# Editing a minibinder against an Actinoplanes LuxR-type domain

The binder covers a mostly helical surface on an HTH luxR-type domain-containing protein from Actinoplanes, along with neighbouring loops. It is an 86-residue minibinder that meets this surface mainly through its first two helices and nearby loops. All structures and outcomes here are model predictions, not measurements.

Target sequence: MTGYNVRERVYVTPAQQEVLRLLAEGDTDQEIAATLGVSKGTVETHIKALRWALTACNRTHVVARGYQEGLLPTDRKVTS

Starting binder: SNVLANFKTSAELDDFIREMLDFVGGVLKRKLAGEPSPDPEADILATANALRAAERIEEERDKLSPSQRRKVEAVIRNARIYLALN

Here is the predicted structure of the unmutated complex.
């Protein structure tokens, strides 16, 4: 490999990380708001911030991008 | 890595840029009008992320339409103003 430089890291605050985790669990904005003790409007703003940090075009893409960037734990256990 | 690879269509990219512009324009307009934010810290943090995303998209300016370039530049300018005021 040649010419690679370290690029800026994805910027995600602790509050944004917690929202990301709850999104990955399938929680609604209202459920996330209740869990974090913040308004639904604040949750909506955090989701926008996550979309922009992860350059994600929608809510589902946020979660996928979160896994790709290592912000979400992967469960690699194989269960059948 | 190419940030534009996250978008399947130019329309998706345009919507993404427009949403950043609308948000940043809104928080800046309200700040300049002296209107309180329900959560100023969340607004600041989202604006910081919009600025970083817009700067990444600007690095790929040769792949943007003139309208997309203009909007991305506006996001950057307005976000920097908003963050400087806070």
């Amino acid at each position: 490999m040649t010419g690679y430089n370290v690029r800026e890291r994805v910027y995600v605050t602790p509050a944004q990380q917690e929202v990301l985790r709850l999104l990955a669990e399938g929680d609604t904005d209202q459920e996330i708001a209740a869990t974090l003790g913040v308004s639904k409007g604040t949750v909506e703003t955090h989701i926008k911030a996550l979309r922009w940090a992860l350059t994600a075009c929608n809510r589902t893409h946020v979660v996928a991008r979160g896994y790709q960037e290592g912000l979400l734990p992967t469960d690699r256990k194989v269960t059948s | 890595s190419n940030v534009l690879a996250n978008f399947k269509t130019s329309a998706e990219l345009d919507d993404f840029i427009r949403e950043m512009l609308d948000f940043v324009g809104g928080v800046l307009k309200r700040k300049l009008a002296g209107e309180p934010s329900p959560d100023p810290e969340a607004d600041i943090l989202a604006t910081a992320n919009a600025l970083r995303a817009a700067e990444r998209i600007e690095e790929e300016r040769d792949k943007l339409s003139p309208s997309q370039r203009r909007k991305v530049e506006a996001v950057i300018r307005n976000a920097r103003i908003y963050l400087a005021l806070n």

Each round edits the reference, meaning the best design so far, and is compared with it.

## Round 1: R52E

Does R52E improve predicted binding?

Result: No; it is neither better nor worse, and the reference stays.

Binder R52, in helix 2, only grazes target Y11, and glutamate finds no lasting partner. Charge seems to matter little at this peripheral position.

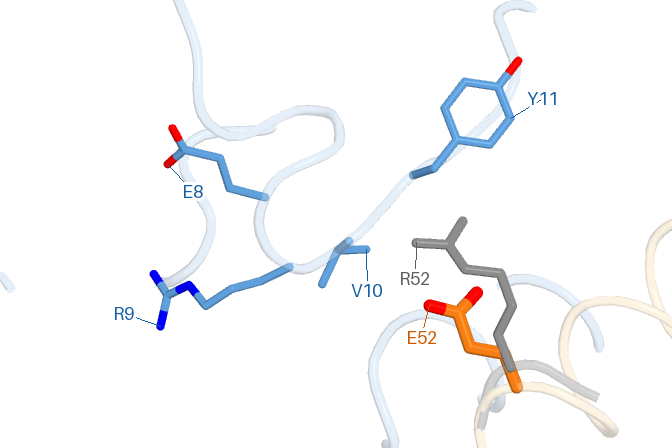
R52E near target E8, R9, V10 and Y11, with the old side chain gray, the new one orange and target residues blue. In every panel, a dashed line is a polar contact in that particular model; the description keeps to bonds found in a majority of the models.

## Round 2: M20I

With M20I, is predicted binding tightened or loosened?

Result: Greatly loosened, by the look of it. The edit is dropped.

Binder M20, in helix 1, rests against target W52. With isoleucine, the binder cannot be placed reliably. Both residues are hydrophobic, so methionine's long, flexible shape may be what suits the tryptophan ring.

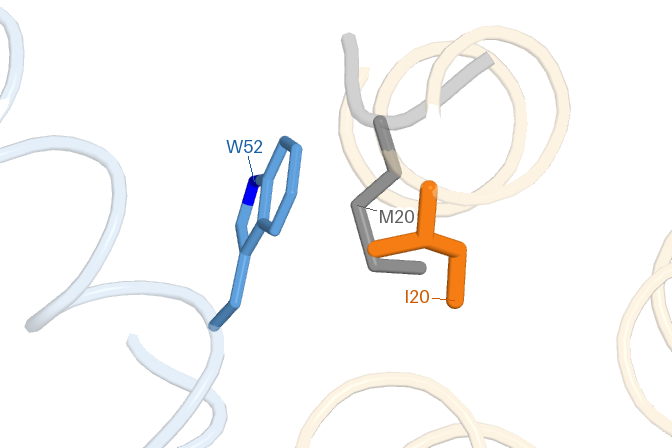
M20I beside target W52.

## Round 3: L45K

Does L45K hurt or help modelled binding?

Result: It hurts badly and is discarded.

Leucine and lysine at this helix 2 position both touch target T13, while binder N6 loses its contact with target R65. The contacts explain little, though a long, charged side chain may be hard to accommodate here.

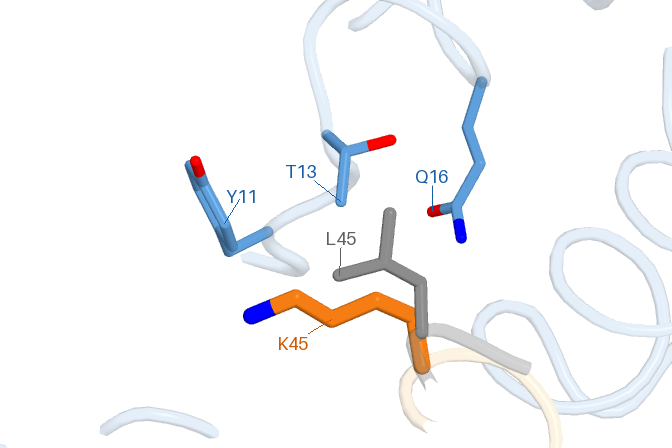
L45K with target Y11, T13 and Q16.

## Round 4: V3L

In predicted binding, is V3L an improvement or a regression?

Result: Neither; it performs on par, so V3 stays.

Either residue in the binder's opening loop leans on target T55. Binder N6 gains a hydrogen bond to that threonine's backbone, but binder A46 and N49 lose contact with target W52, and N49 with target A53. These changes may cancel.

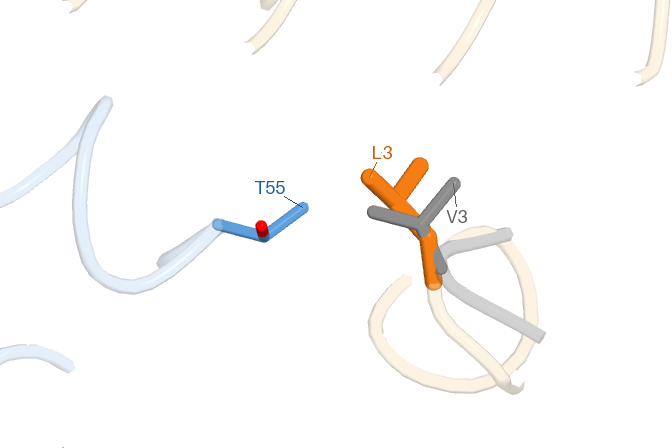
V3L next to target T55.

## Round 5: N49A

What is the verdict on N49A?

Result: Favourable; predicted binding goes up, and this becomes the reference.

Binder N49, in helix 2, hydrogen-bonds to the backbone of target A49 and touches target A49, W52 and A53. Alanine keeps only the contact with target A49. The binder's N6 and A46 also part from target R65 and W52, respectively. Despite these losses, a nonpolar, helix-favouring residue plausibly suits this patch better than an amide that must shed water.

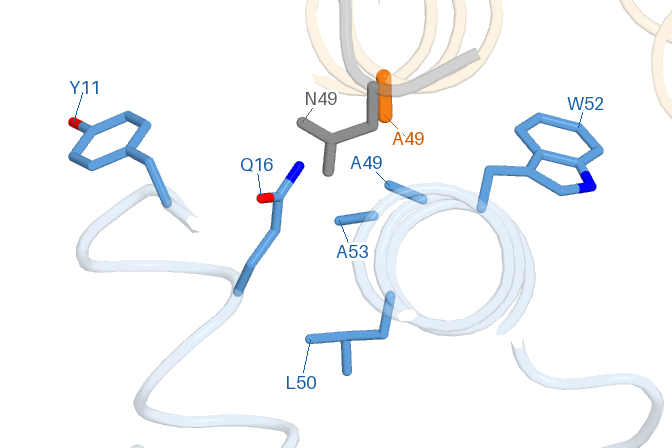
N49A among target Y11, Q16, A49, L50, W52 and A53.

## Round 6: A49M

Does A49M represent an improvement in modelled binding?

Result: No; it is about level, and alanine is retained.

Methionine reaches target A53 as well as target A49, and binder L45 now meets target Q16. The added contact brings no clear benefit, suggesting that nonpolar character or helix preference matters more here than size.

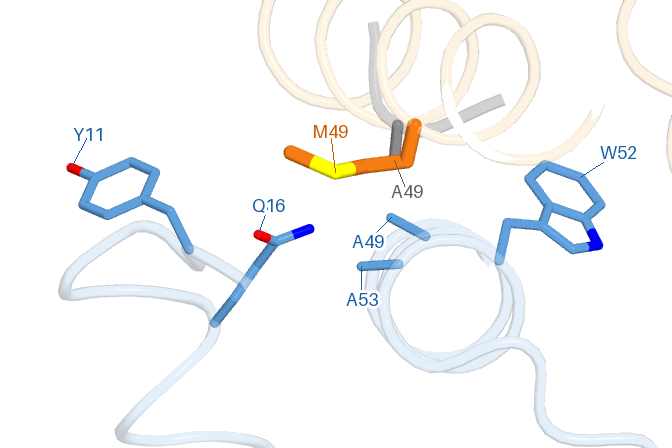
A49M among target Y11, Q16, A49, W52 and A53.

## Round 7: A46L

Is binding expected to tighten or loosen with A46L?

Result: To loosen, so the edit is set aside.

Binder A46, in helix 2, touches target A49, whereas leucine also reaches target T45, K48 and W52. However, binder F23 loses target T45 and K48, binder D39 loses its hydrogen bond to target T42, and binder R56 nears the like-charged target R65. Leucine seems to gain its contacts by displacing its neighbours.

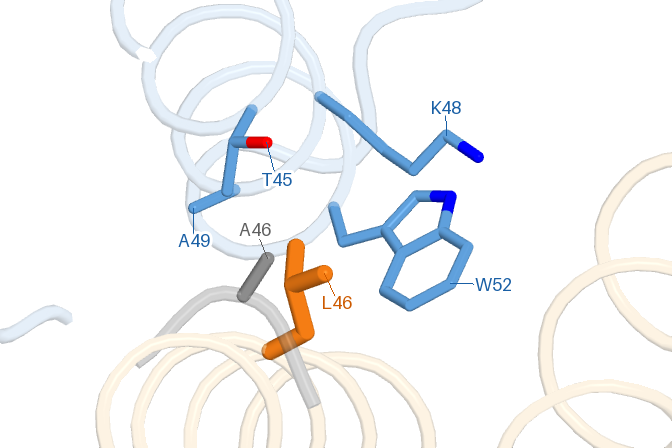
A46L against target T45, K48, A49 and W52.

## Round 8: F16W

Does F16W hurt or help predicted binding?

Result: Neither, and the reference is unchanged.

Binder F16, in helix 1, lies against target W52, T55 and A56. Tryptophan keeps the first two and hydrogen-bonds to the backbone of target R51 and A56, while binder N6 regains target R65. Either aromatic ring apparently serves.

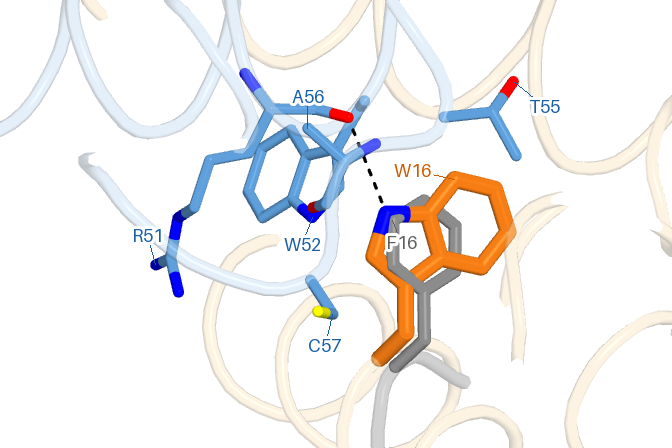
F16W with target R51, W52, T55, A56 and C57.

## Round 9: M20N

Is M20N a predicted improvement or a regression from the reference?

Result: A large regression; methionine stays.

Asparagine still touches target W52. Elsewhere, binder N6 gains target R65 and binder E12 loses target C57. A short, polar amide probably covers the ring poorly. Together with M20I, this suggests a need for both reach and hydrophobicity.

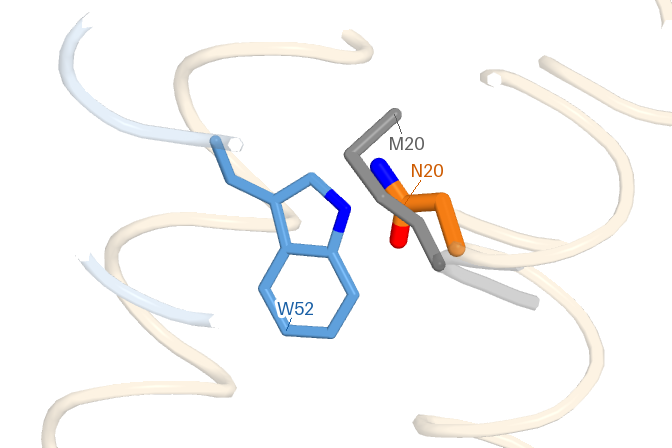
M20N beside target W52.

## Round 10: A42F

What verdict does A42F earn?

Result: Strongly unfavourable; predicted binding falls, and the edit is dropped.

Binder A42, in helix 2, sits against target T45. Phenylalanine adds target A49, but binder F23 loses target T45 and K48, and binder N6 rearranges around target T55 and H61. The ring probably wedges the binder into a poorer position.

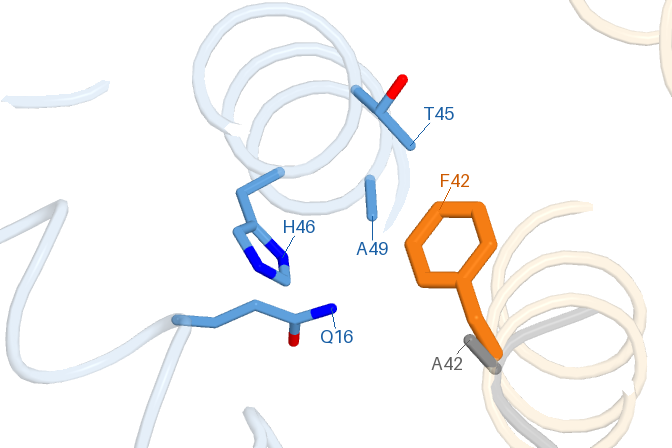
A42F with target Q16, T45, H46 and A49, the old binder laid onto the new pose.

## Round 11: R56K

Does R56K improve computed binding?

Result: No; it is neither better nor worse, so arginine remains.

Neither side chain at this helix 2 position keeps a steady contact with the target. The swap also preserves the positive charge, so little changes.

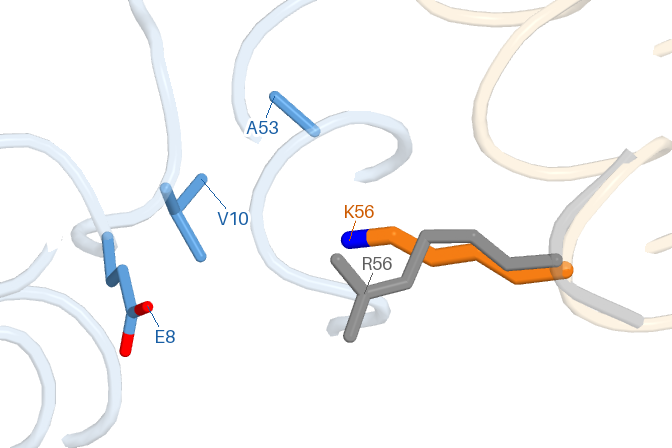
R56K near target E8, V10 and A53.

## Round 12: F23M

With F23M, is modelled binding tightened or loosened?

Result: Much loosened, it appears. The edit is not kept.

Binder F23, in helix 1, spans target T45, K48 and W52. Methionine leaves the prediction without a dependable binding arrangement. A broad, rigid ring probably bridges these residues in a way a flexible chain cannot.

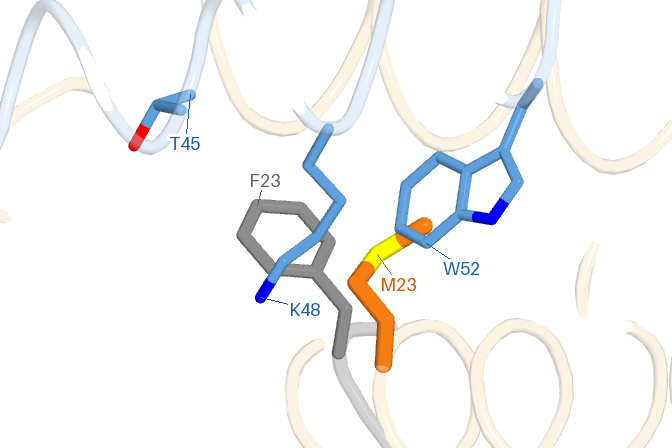
F23M facing target T45, K48 and W52.

## Round 13: D39Y

Is D39Y expected to hurt or help binding?

Result: To hurt considerably, so aspartate stays.

Binder D39, in the loop before helix 2, touches target T42 and hydrogen-bonds to it. Tyrosine touches target S39 and T42 but lacks that bond. A compact acceptor seems better matched to the threonine than a bulky ring.

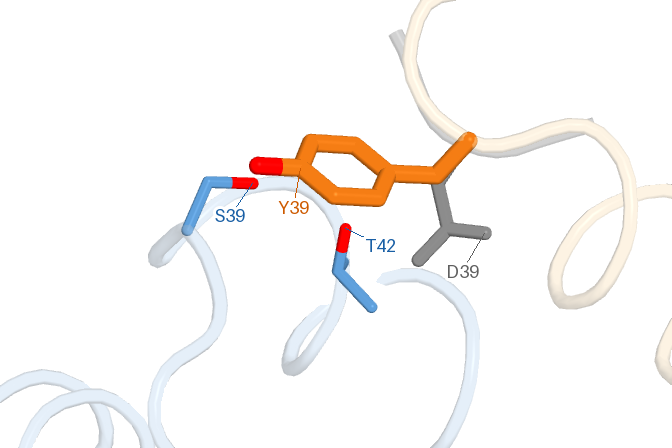
D39Y beside target S39 and T42.

## Round 14: A50I

In predicted binding, is A50I an improvement or a regression?

Result: A severe regression, and it is discarded.

Binder A50, in helix 2, lies directly against target W52. With isoleucine, no trustworthy complex emerges. There may be room for little more than a methyl group beside the ring.

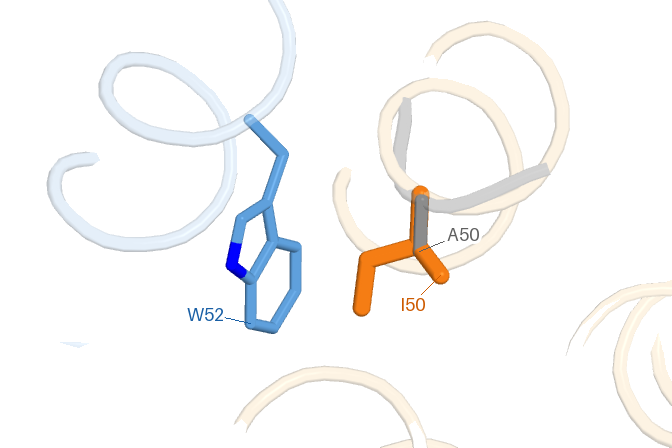
A50I at target W52, the variant laid onto the earlier design's pose.

## Round 15: L45G

What is the verdict on L45G?

Result: Favourable; predicted binding rises. The new reference carries N49A/L45G.

Binder L45 touches target T13. Glycine gives that up, and its backbone hydrogen-bonds to target Q16. Although glycine usually destabilises helices, removing the side chain may let this one approach more closely, which also fits the poor showing of lysine.

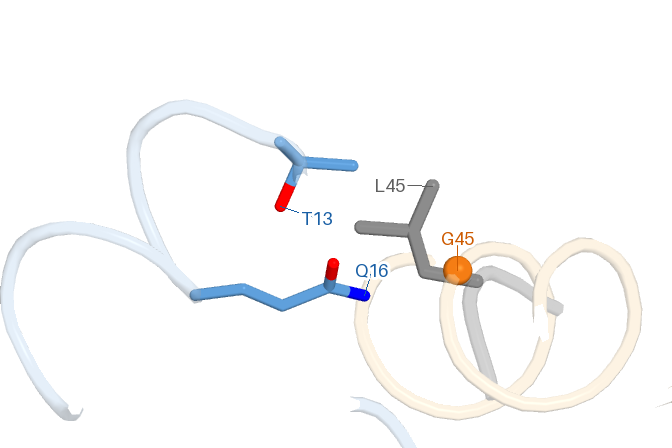
L45G with target T13 and Q16.

## Round 16: A42S

Does A42S represent an improvement in predicted binding?

Result: No, a regression; A42 is retained.

Serine still touches target T45, and binder A49 gains target A53, so the contacts do not explain the decline. A partly buried hydroxyl or weaker helix preference may be responsible. With A42F, this points to a small, nonpolar residue.

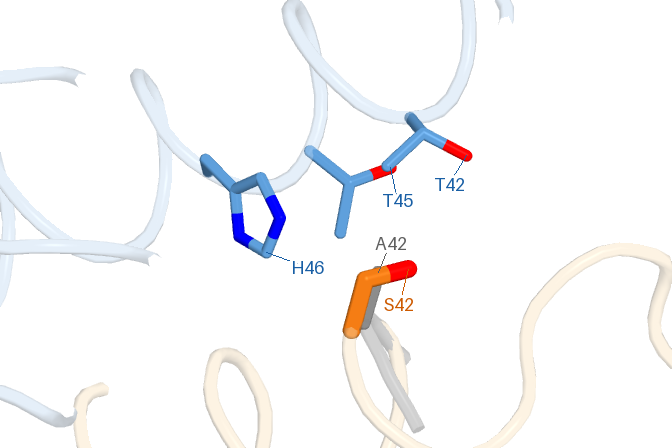
A42S near target T42, T45 and H46.

## Round 17: A74E

With A74E, is predicted binding tightened or loosened?

Result: Tightened, by the look of it. The edit joins the reference.

Position 74 is in binder helix 3, and neither residue makes steady contact with the target. The contacts offer no explanation; an effect on the binder's fold or overall charge is possible.

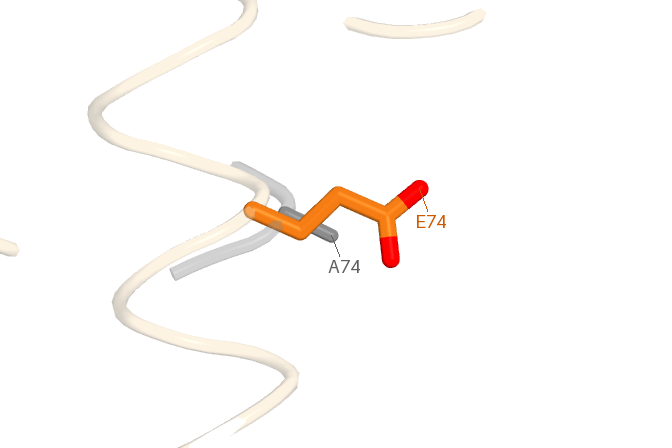
A74E, with no target residue close enough to be drawn.

## Round 18: A50Y

Does A50Y hurt or help modelled binding?

Result: It hurts greatly, and the reference stands.

Tyrosine replaces the small alanine facing target W52, and the binder again has no reliable placement. As with isoleucine, crowding is the likely cause.

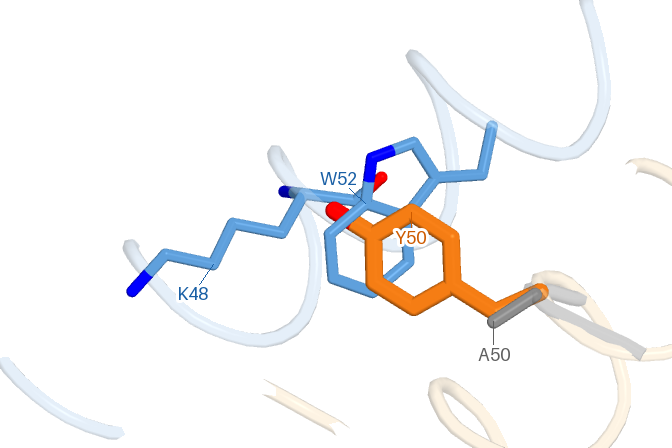
A50Y near target K48 and W52, the variant laid onto the earlier design's pose.

## The final design

The best design carries L45G/N49A/A74E. It is predicted to bind far better than the start, with a confidently modelled interface.

Final binder: SNVLANFKTSAELDDFIREMLDFVGGVLKRKLAGEPSPDPEADIGATAAALRAAERIEEERDKLSPSQRRKVEEVIRNARIYLALN

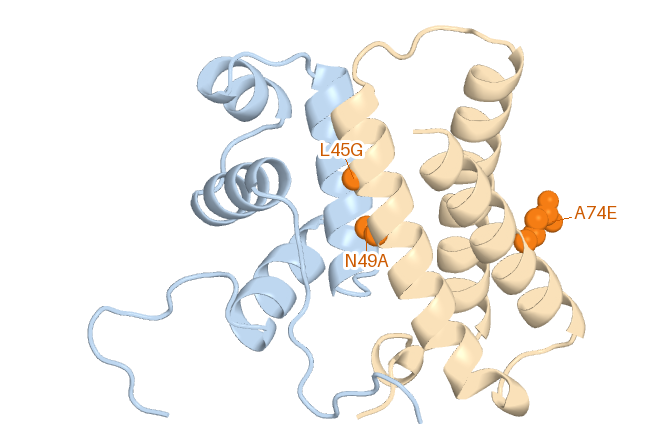
The final complex, with the target pale blue, the binder pale orange and side chains that differ from the start as orange spheres.

## What this target wants

The predictions favor an interface built around target W52, enclosed by binder F16, M20, F23, A50 and A53. They prefer a long, flexible hydrophobe at binder position 20, an aromatic ring at 23 and a small residue at 50. Position 16 accepts phenylalanine or tryptophan.

Along binder helix 2, they favor a low profile: alanine at 42 and 46, and glycine at 45, whose backbone bonds to target Q16. Position 49 does better with alanine or methionine than with asparagine.

At the edges, the favored design keeps binder D39's hydrogen bond to target T42. It also retains binder E19's salt bridge to target R51 and F7's contacts with target T55 and C57, though neither binder residue is edited here. Binder positions 3, 52 and 56 tolerate the swaps tried, and glutamate at 74 is favored for unclear reasons.

The predictions argue against added bulk at binder positions 39, 42, 46 and 50, against the polar residues tried at 20, 42 and 45, and against extra contacts that come at the expense of F23.